Engineer: The surface our antibody Fv covers is a patch of helices and adjoining loops on the calponin-homology domain of human Rho guanine nucleotide exchange factor 7.

The target sequence is: MNSAEQTVTWLITLGVLESPKKTISDPEGFLQASLKDGVVLCRLLERLLPGTIEKVYPEPRSESECLSNIREFLRGCGASLRLELLFPPSQPPQHLVTTILLSASTFDANDLYQGQNFNKVLSSLVTLNKVTA

The starting Fv is: VH: QVQLVQSGAEVKKPGASVKVSCKASGYTRTLRMINWMRQAPGQGLEWMGWIDIHRGYSTYADKFQGRVTFTLDTSISTAYMELSRLRSDDTAVYYCARLGFLPDSEDPVLDIWGQGTLVTVSS VL: DVVMTQSPLSLPVTLGQPASISCRSSQSVVDSDGDSLLHWYLQKPGQSPQLLIYLASNRFSGVPDRFSGSGSGTDFTLKISRVEAEDVGVYYCMQMLPGRITFGQGTKLEIK

Predicted starting complex, target first:
Amino acid sequence: MNSAEQTVTWLITLGVLESPKKTISDPEGFLQASLKDGVVLCRLLERLLPGTIEKVYPEPRSESECLSNIREFLRGCGASLRLELLFPPSQPPQHLVTTILLSASTFDANDLYQGQNFNKVLSSLVTLNKVTA
Amino acid sequence: QVQLVQSGAEVKKPGASVKVSCKASGYTRTLRMINWMRQAPGQGLEWMGWIDIHRGYSTYADKFQGRVTFTLDTSISTAYMELSRLRSDDTAVYYCARLGFLPDSEDPVLDIWGQGTLVTVSS
Amino acid sequence: DVVMTQSPLSLPVTLGQPASISCRSSQSVVDSDGDSLLHWYLQKPGQSPQLLIYLASNRFSGVPDRFSGSGSGTDFTLKISRVEAEDVGVYYCMQMLPGRITFGQGTKLEIK
């Protein structure tokens, strides 16, 4: 099972992505289309780190609303990583949350929305899957 | 709009404990990370520590280690600070404050503060 | 711990005149990104502290233009170009280097 198939399966198992009714012939294309509006990404981050997402357009009606959702996900990842760095635990070395957040902050919104560098998005999600299992 | 509303003033005797509540109004998600400060009469602000719900633990300033406990009840959006073995020099206004994120930045800052809770410790 | 030292501790000012408050840290408060993790708060009489300036020089939302912050590394300044009656209170600098938060002693601004 390739990385895109594994990522789709993971997101469905988490309950943040609806299960497709038919076999997916293009898992990477399906994943980009499913993530493009940023809603699933915000649900993912809220599931992994509750209280991190502040505002989301749940049914975005424009490019700018979709980009806002994707940027809210990226902002949430960066902000959460910053909190980990500024307020480290007094009893290290628990770094799972830090690893999650570093992995998720490696792309920008147009890597996803325009599809110009979707491999960064996929690589980030693959890493998130591996460290959250 | 997010606000932090703290419990009312308390009067305690030396040796007792006090538990101050800090309730977020609006969103249940606003209590991700809470800092506690205090301010003795006529004195400056003093940081007591923080609690982080995601990592499931707290850090306390050295001065309060062993006497203070932070807890969080996410079901009612409320953080608690309990200080035990009270002394007269624990008389202060106690504040909770959330870490909010700056516009244009990923840096957190104490952007929203509770109104303060006066705790008076006297014989 | 990082010690934050404010001066002056008491600042009587005539209405409409400028005011300046100094804050010095015992070590650099610059993070790995080059940001100074230094913030300024105002505590008006009978109120909780409120954020004025973040990251040394940025005004927080709703803070009047007469407030400005400057400095880097260990030496920081808060300036009020024209003091108004509503500016009365105690001003604190605060640092947020990893692990701990510390405040300056406070500067009490009063109208004389």

Analyst: Every structure and outcome here is computed, and none has been checked by experiment. HC and LC mark the binder's heavy and light chains, and numbering is sequential along each chain.

Engineer: Any binding penalty from HC R32L with HC P108Q?

Analyst: Yes, a predicted penalty, so the start remains the baseline. CDR-H1 loses a charge and CDR-H3 a rigid proline, but neither design docks reliably, so contacts cannot explain the drop.

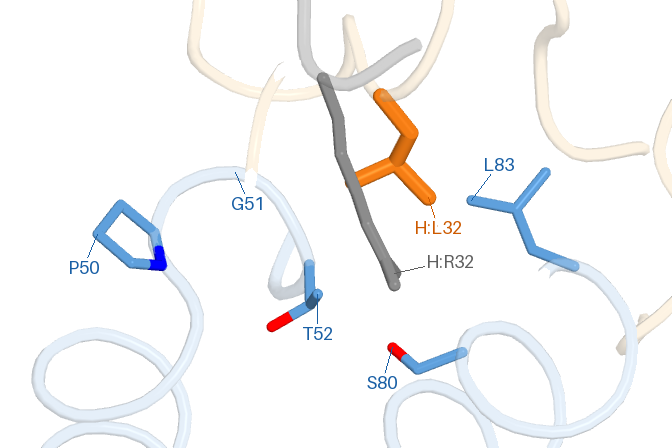
HC R32L, with the old side chain gray, the new one orange, and target P50, G51, T52, S80 and L83 blue. Only one of the repeated predictions is pictured each time, with dashes for its possible hydrogen bonds; the text goes by what most predictions agree on, which may be fewer bonds.

Engineer: Explain what LC L37E does to binding.

Analyst: It leaves predicted binding about unchanged and is not kept. An acid replaces a hydrophobic side chain in CDR-L1, and the binder's placement stays uncertain.

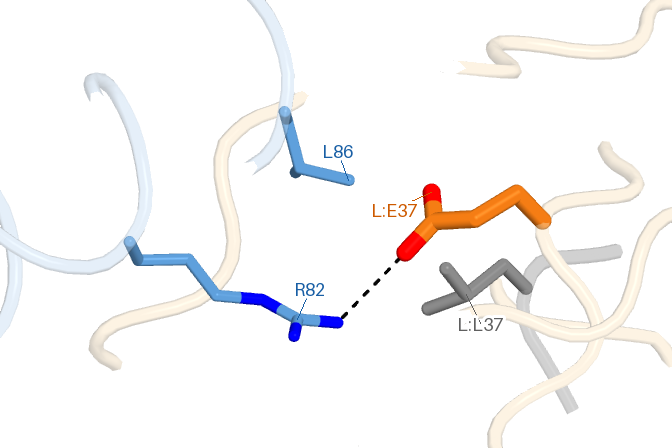
LC L37E with target R82 and L86.

Engineer: Is binding preserved in the HC W50L variant?

Analyst: Preserved and slightly improved, in the prediction. The binder now adopts a credible pose, with this CDR-H2 leucine against target F87. The smaller side chain may leave room for that ring. This becomes the baseline.

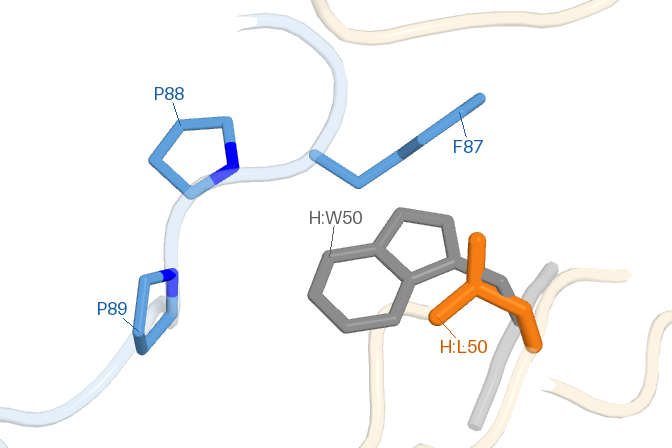
HC W50L with target F87, P88 and P89.

Engineer: Would HC M33W bind any differently from that baseline?

Analyst: Yes, it is predicted to bind more weakly, so methionine stays. HC M33 in CDR-H1 rests against target L83 and F87, whereas tryptophan leaves no dependable pose. Its rigid bulk probably fits poorly there.

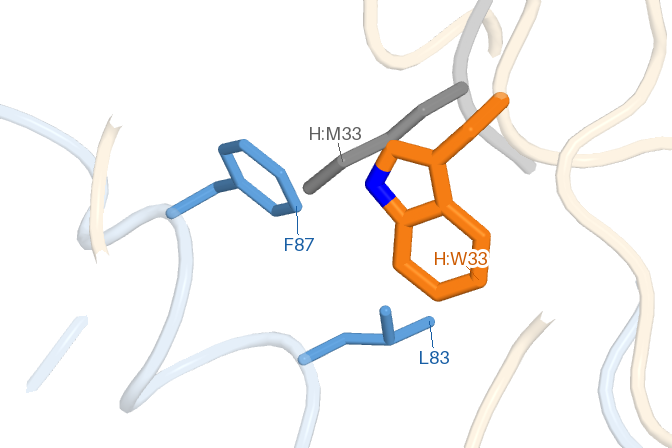
HC M33W with target L83 and F87.

Engineer: Any penalty from HC D52R with HC E106I?

Analyst: None; it's a slight predicted bonus, and both carry forward. In CDR-H2, HC D52 sits near the like charge of target E84. Arginine makes a salt bridge there instead, hydrogen-bonds to the backbone of target F87 and P88, and touches F87 and P89. In CDR-H3, isoleucine covers target G78 and A79 as glutamate does.

Relieving repulsion plausibly helps, though neither edit is isolated. There are losses too, including the HC R55 salt bridge to target E84.

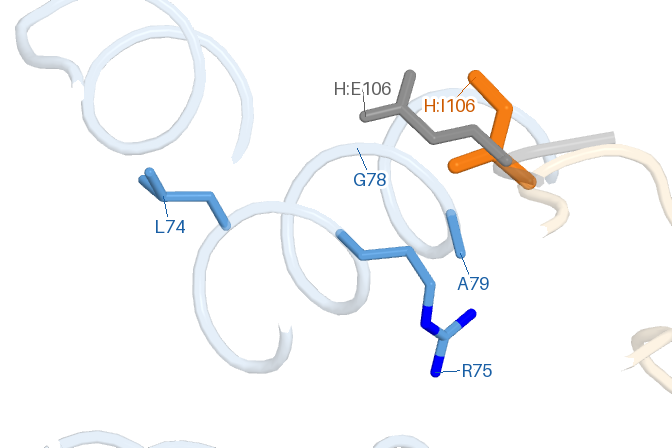
HC E106I with target L74, R75, G78 and A79.

Engineer: What do HC I106E and LC D31R do together?

Analyst: They impair predicted binding, and both are dropped. In the baseline, HC I106 lies on target G78 and A79, and LC D31 pairs with target R82; the variant has no settled pose. Facing R82 with another arginine is a likely cause, but the restored glutamate could contribute.

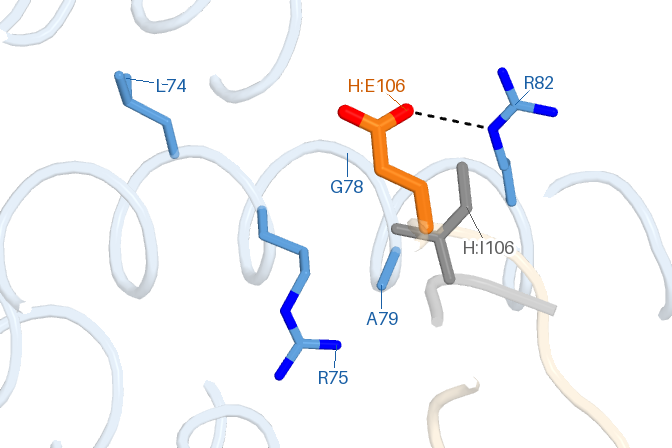
HC I106E with target R75, G78, A79 and R82.

Engineer: Does binding hold up with LC D33Y?

Analyst: It holds and is predicted to improve greatly, making this the baseline. This CDR-L1 position trades a salt bridge with target R82 for packing against it. HC I106 also gains packing and a backbone hydrogen bond with R82, while some contacts with target L83, L86 and F87 disappear. The gain may come from this wider rearrangement around R82.

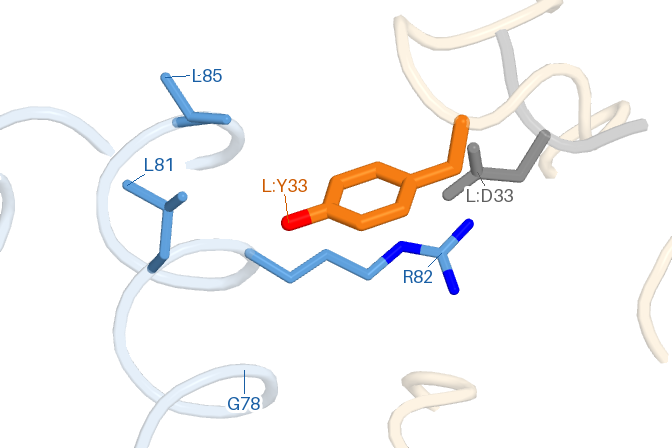
LC D33Y with target G78, L81, R82 and L85.

Engineer: Would HC D107I with LC D31Y change binding?

Analyst: Yes, modelled binding is far weaker, so both aspartates stay. Each forms a salt bridge with target R82. The isoleucine finds no lasting partner, while the tyrosine hydrogen-bonds to the target L85 backbone and touches L86. R82 seems to need negative charge nearby, though I cannot apportion the loss.

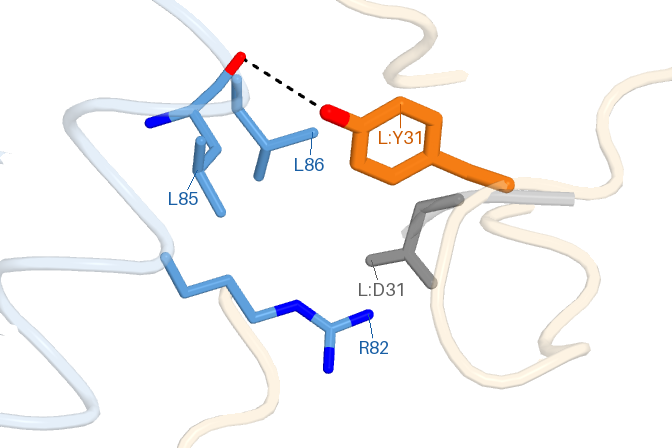
LC D31Y with target R82, L85 and L86.

Engineer: Any cost to HC R29M?

Analyst: None predicted, and no bonus either, so the baseline stands. This CDR-H1 arginine only grazes target G51, and methionine makes no persistent contact, suggesting a peripheral position.

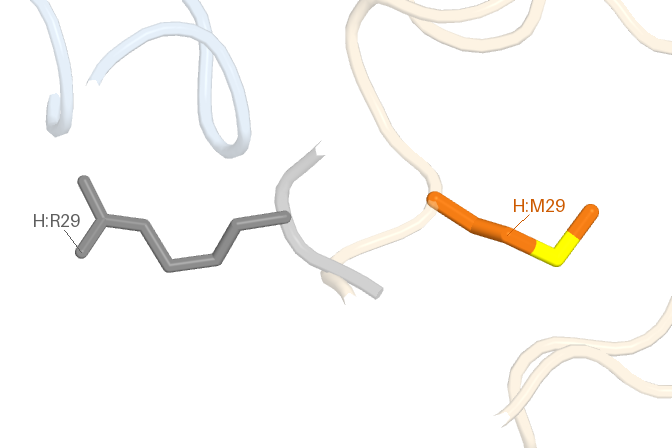
HC R29M, with the old binder laid onto the new pose and no target residue near enough to draw.

Engineer: Explain the effect of HC R52D with LC Y33D.

Analyst: Predicted binding is about unchanged, and neither reversion is kept. The arginine's hydrogen bond to the target F87 backbone and the tyrosine's packing on target R82 vanish, and neither aspartate holds a contact. Given the earlier gains, that is surprising. New contacts from HC R29 and H54 to target L48, P50 and G51 may compensate, but neither replaced side chain looks indispensable.

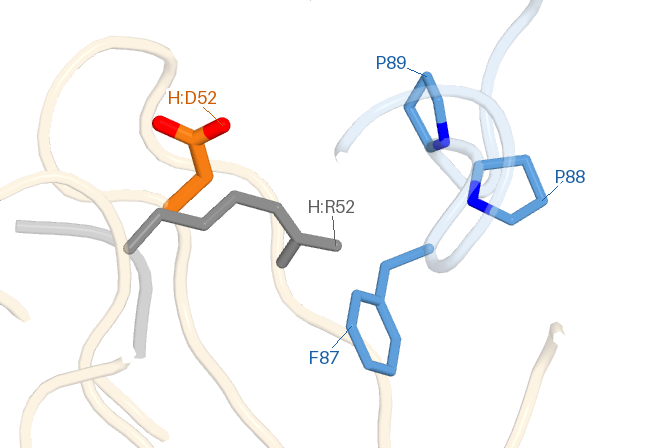
HC R52D with target F87, P88 and P89.

Engineer: Is binding preserved with HC S58T?

Analyst: Yes, essentially preserved in the prediction, and the baseline stays. Neither small hydroxyl side chain engages the target from this CDR-H2 position.

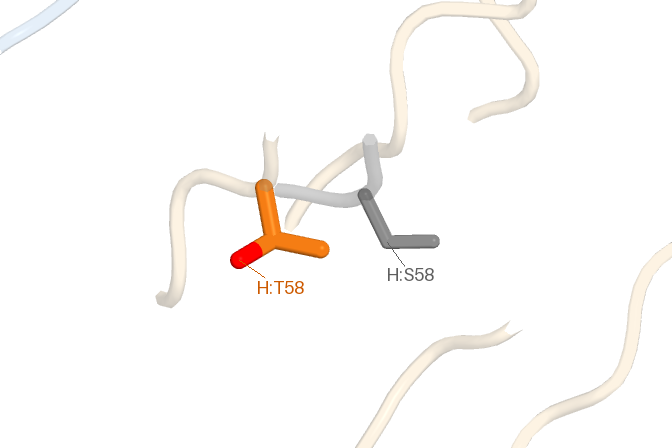
HC S58T, with no target residue near enough to draw.

Engineer: Would the HC R52M variant bind any differently?

Analyst: No, essentially no differently as modelled, so arginine remains. Methionine exchanges the hydrogen bond to the target F87 backbone for packing on target L83, and HC R55 reaches target Q94. The position appears to tolerate varied chemistry.

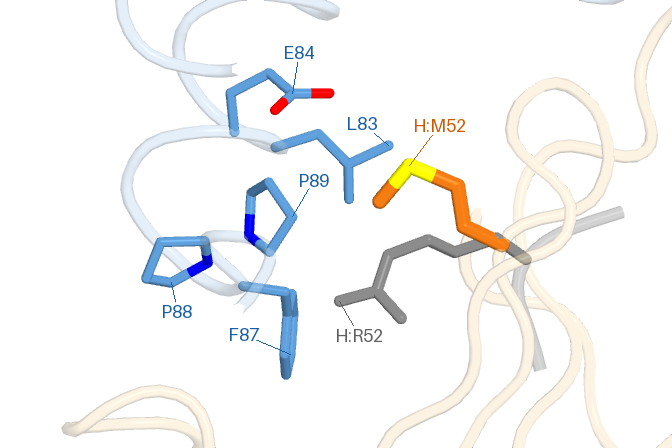
HC R52M with target L83, E84, F87, P88 and P89.

Engineer: Any penalty from LC G99R?

Analyst: None computed, but no benefit, so it is left out. The CDR-L3 glycine shares a backbone-to-backbone hydrogen bond with target L86. Arginine instead touches target P88 and bonds to its backbone, apparently an even trade.

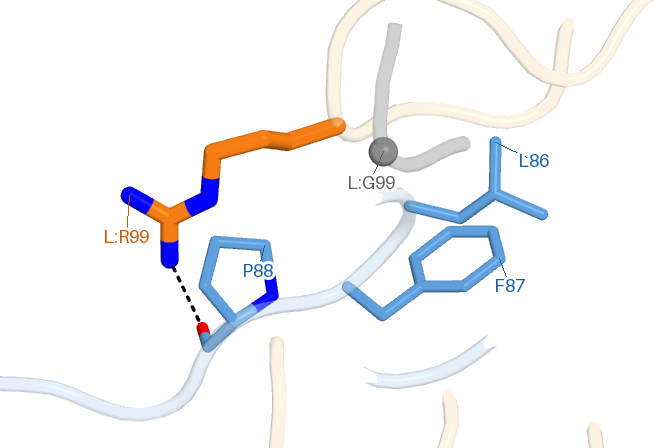
LC G99R with target L86, F87 and P88.

Engineer: What do HC R32Q and HC D104G do to binding?

Analyst: They enhance predicted binding, and both join the baseline. HC R32 hydrogen-bonds to target S80 and the G51 backbone and touches T52 and L83; glutamine simply rests on G51 and L83. In CDR-H3, glycine removes an acid near target E72, and its backbone hydrogen-bonds to target E54. HC Y57 also gains contacts with target F87 and P88. Less repulsion and a more flexible loop may help, but the credit belongs to the pair.

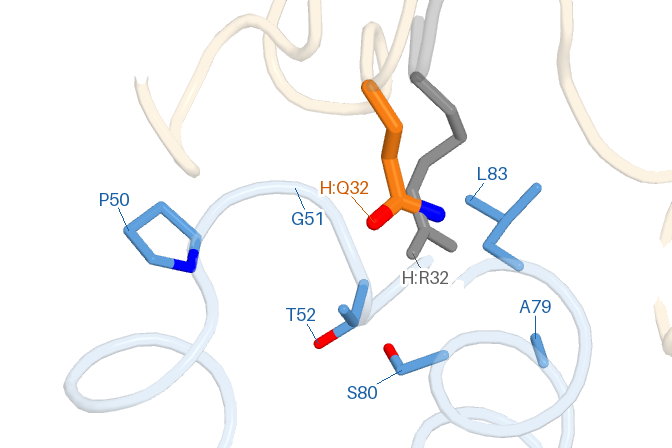
HC R32Q with target G51, T52, S80 and L83.

Engineer: Is binding preserved in the HC G100V variant?

Analyst: No, predicted binding falls sharply, so glycine stays. Neither residue has a stable target contact, yet HC M33 and Y57 lose contacts with target F87, and HC R55 loses its salt bridge to target E84. Branched valine may reshape CDR-H3 and shift the neighbouring loops.

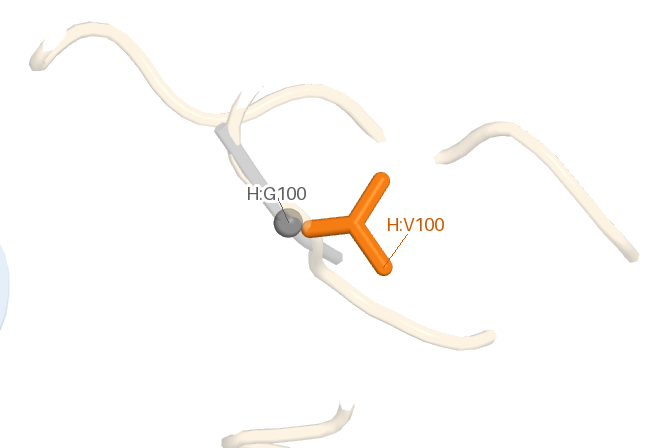
HC G100V, with no target residue near enough to draw.

Engineer: Which design comes out best overall?

Analyst: The one carrying HC R32Q, W50L, D52R, D104G and E106I, plus LC D33Y. Its predicted binding is far better than the start's, with moderate confidence in the interface.

Its sequence is: VH: QVQLVQSGAEVKKPGASVKVSCKASGYTRTLQMINWMRQAPGQGLEWMGLIRIHRGYSTYADKFQGRVTFTLDTSISTAYMELSRLRSDDTAVYYCARLGFLPGSIDPVLDIWGQGTLVTVSS VL: DVVMTQSPLSLPVTLGQPASISCRSSQSVVDSYGDSLLHWYLQKPGQSPQLLIYLASNRFSGVPDRFSGSGSGTDFTLKISRVEAEDVGVYYCMQMLPGRITFGQGTKLEIK

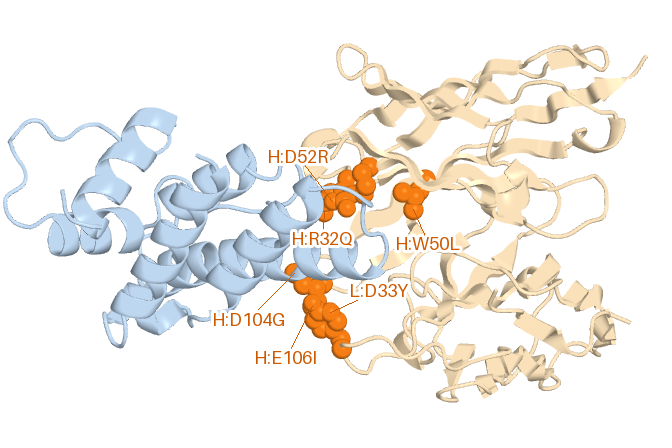
The final complex, with the target pale blue, the binder pale orange and side chains that differ from the start as orange spheres.

Engineer: So what does this target want from a binder?

Analyst: The predictions favor surrounding target R82 with acids, at HC D107, LC D31 and LC D35, and with packing from HC I106, HC P108 and LC Y33. They favor medium-sized hydrophobic side chains around target F87, supplied by HC M33, L50 and L99 and LC I101. HC F101 covers target A79 and L83, while LC L37 and P98 cover target L86. HC R52 and R55 pair with target E84, although HC position 52 accepts alternatives.

They also favor glycine at HC 100, and glutamine at HC 32 together with glycine at HC 104. They argue against tryptophan beside target F87, stripping the acids around target R82, and assuming that a loop glycine is free to change because it does not touch the target.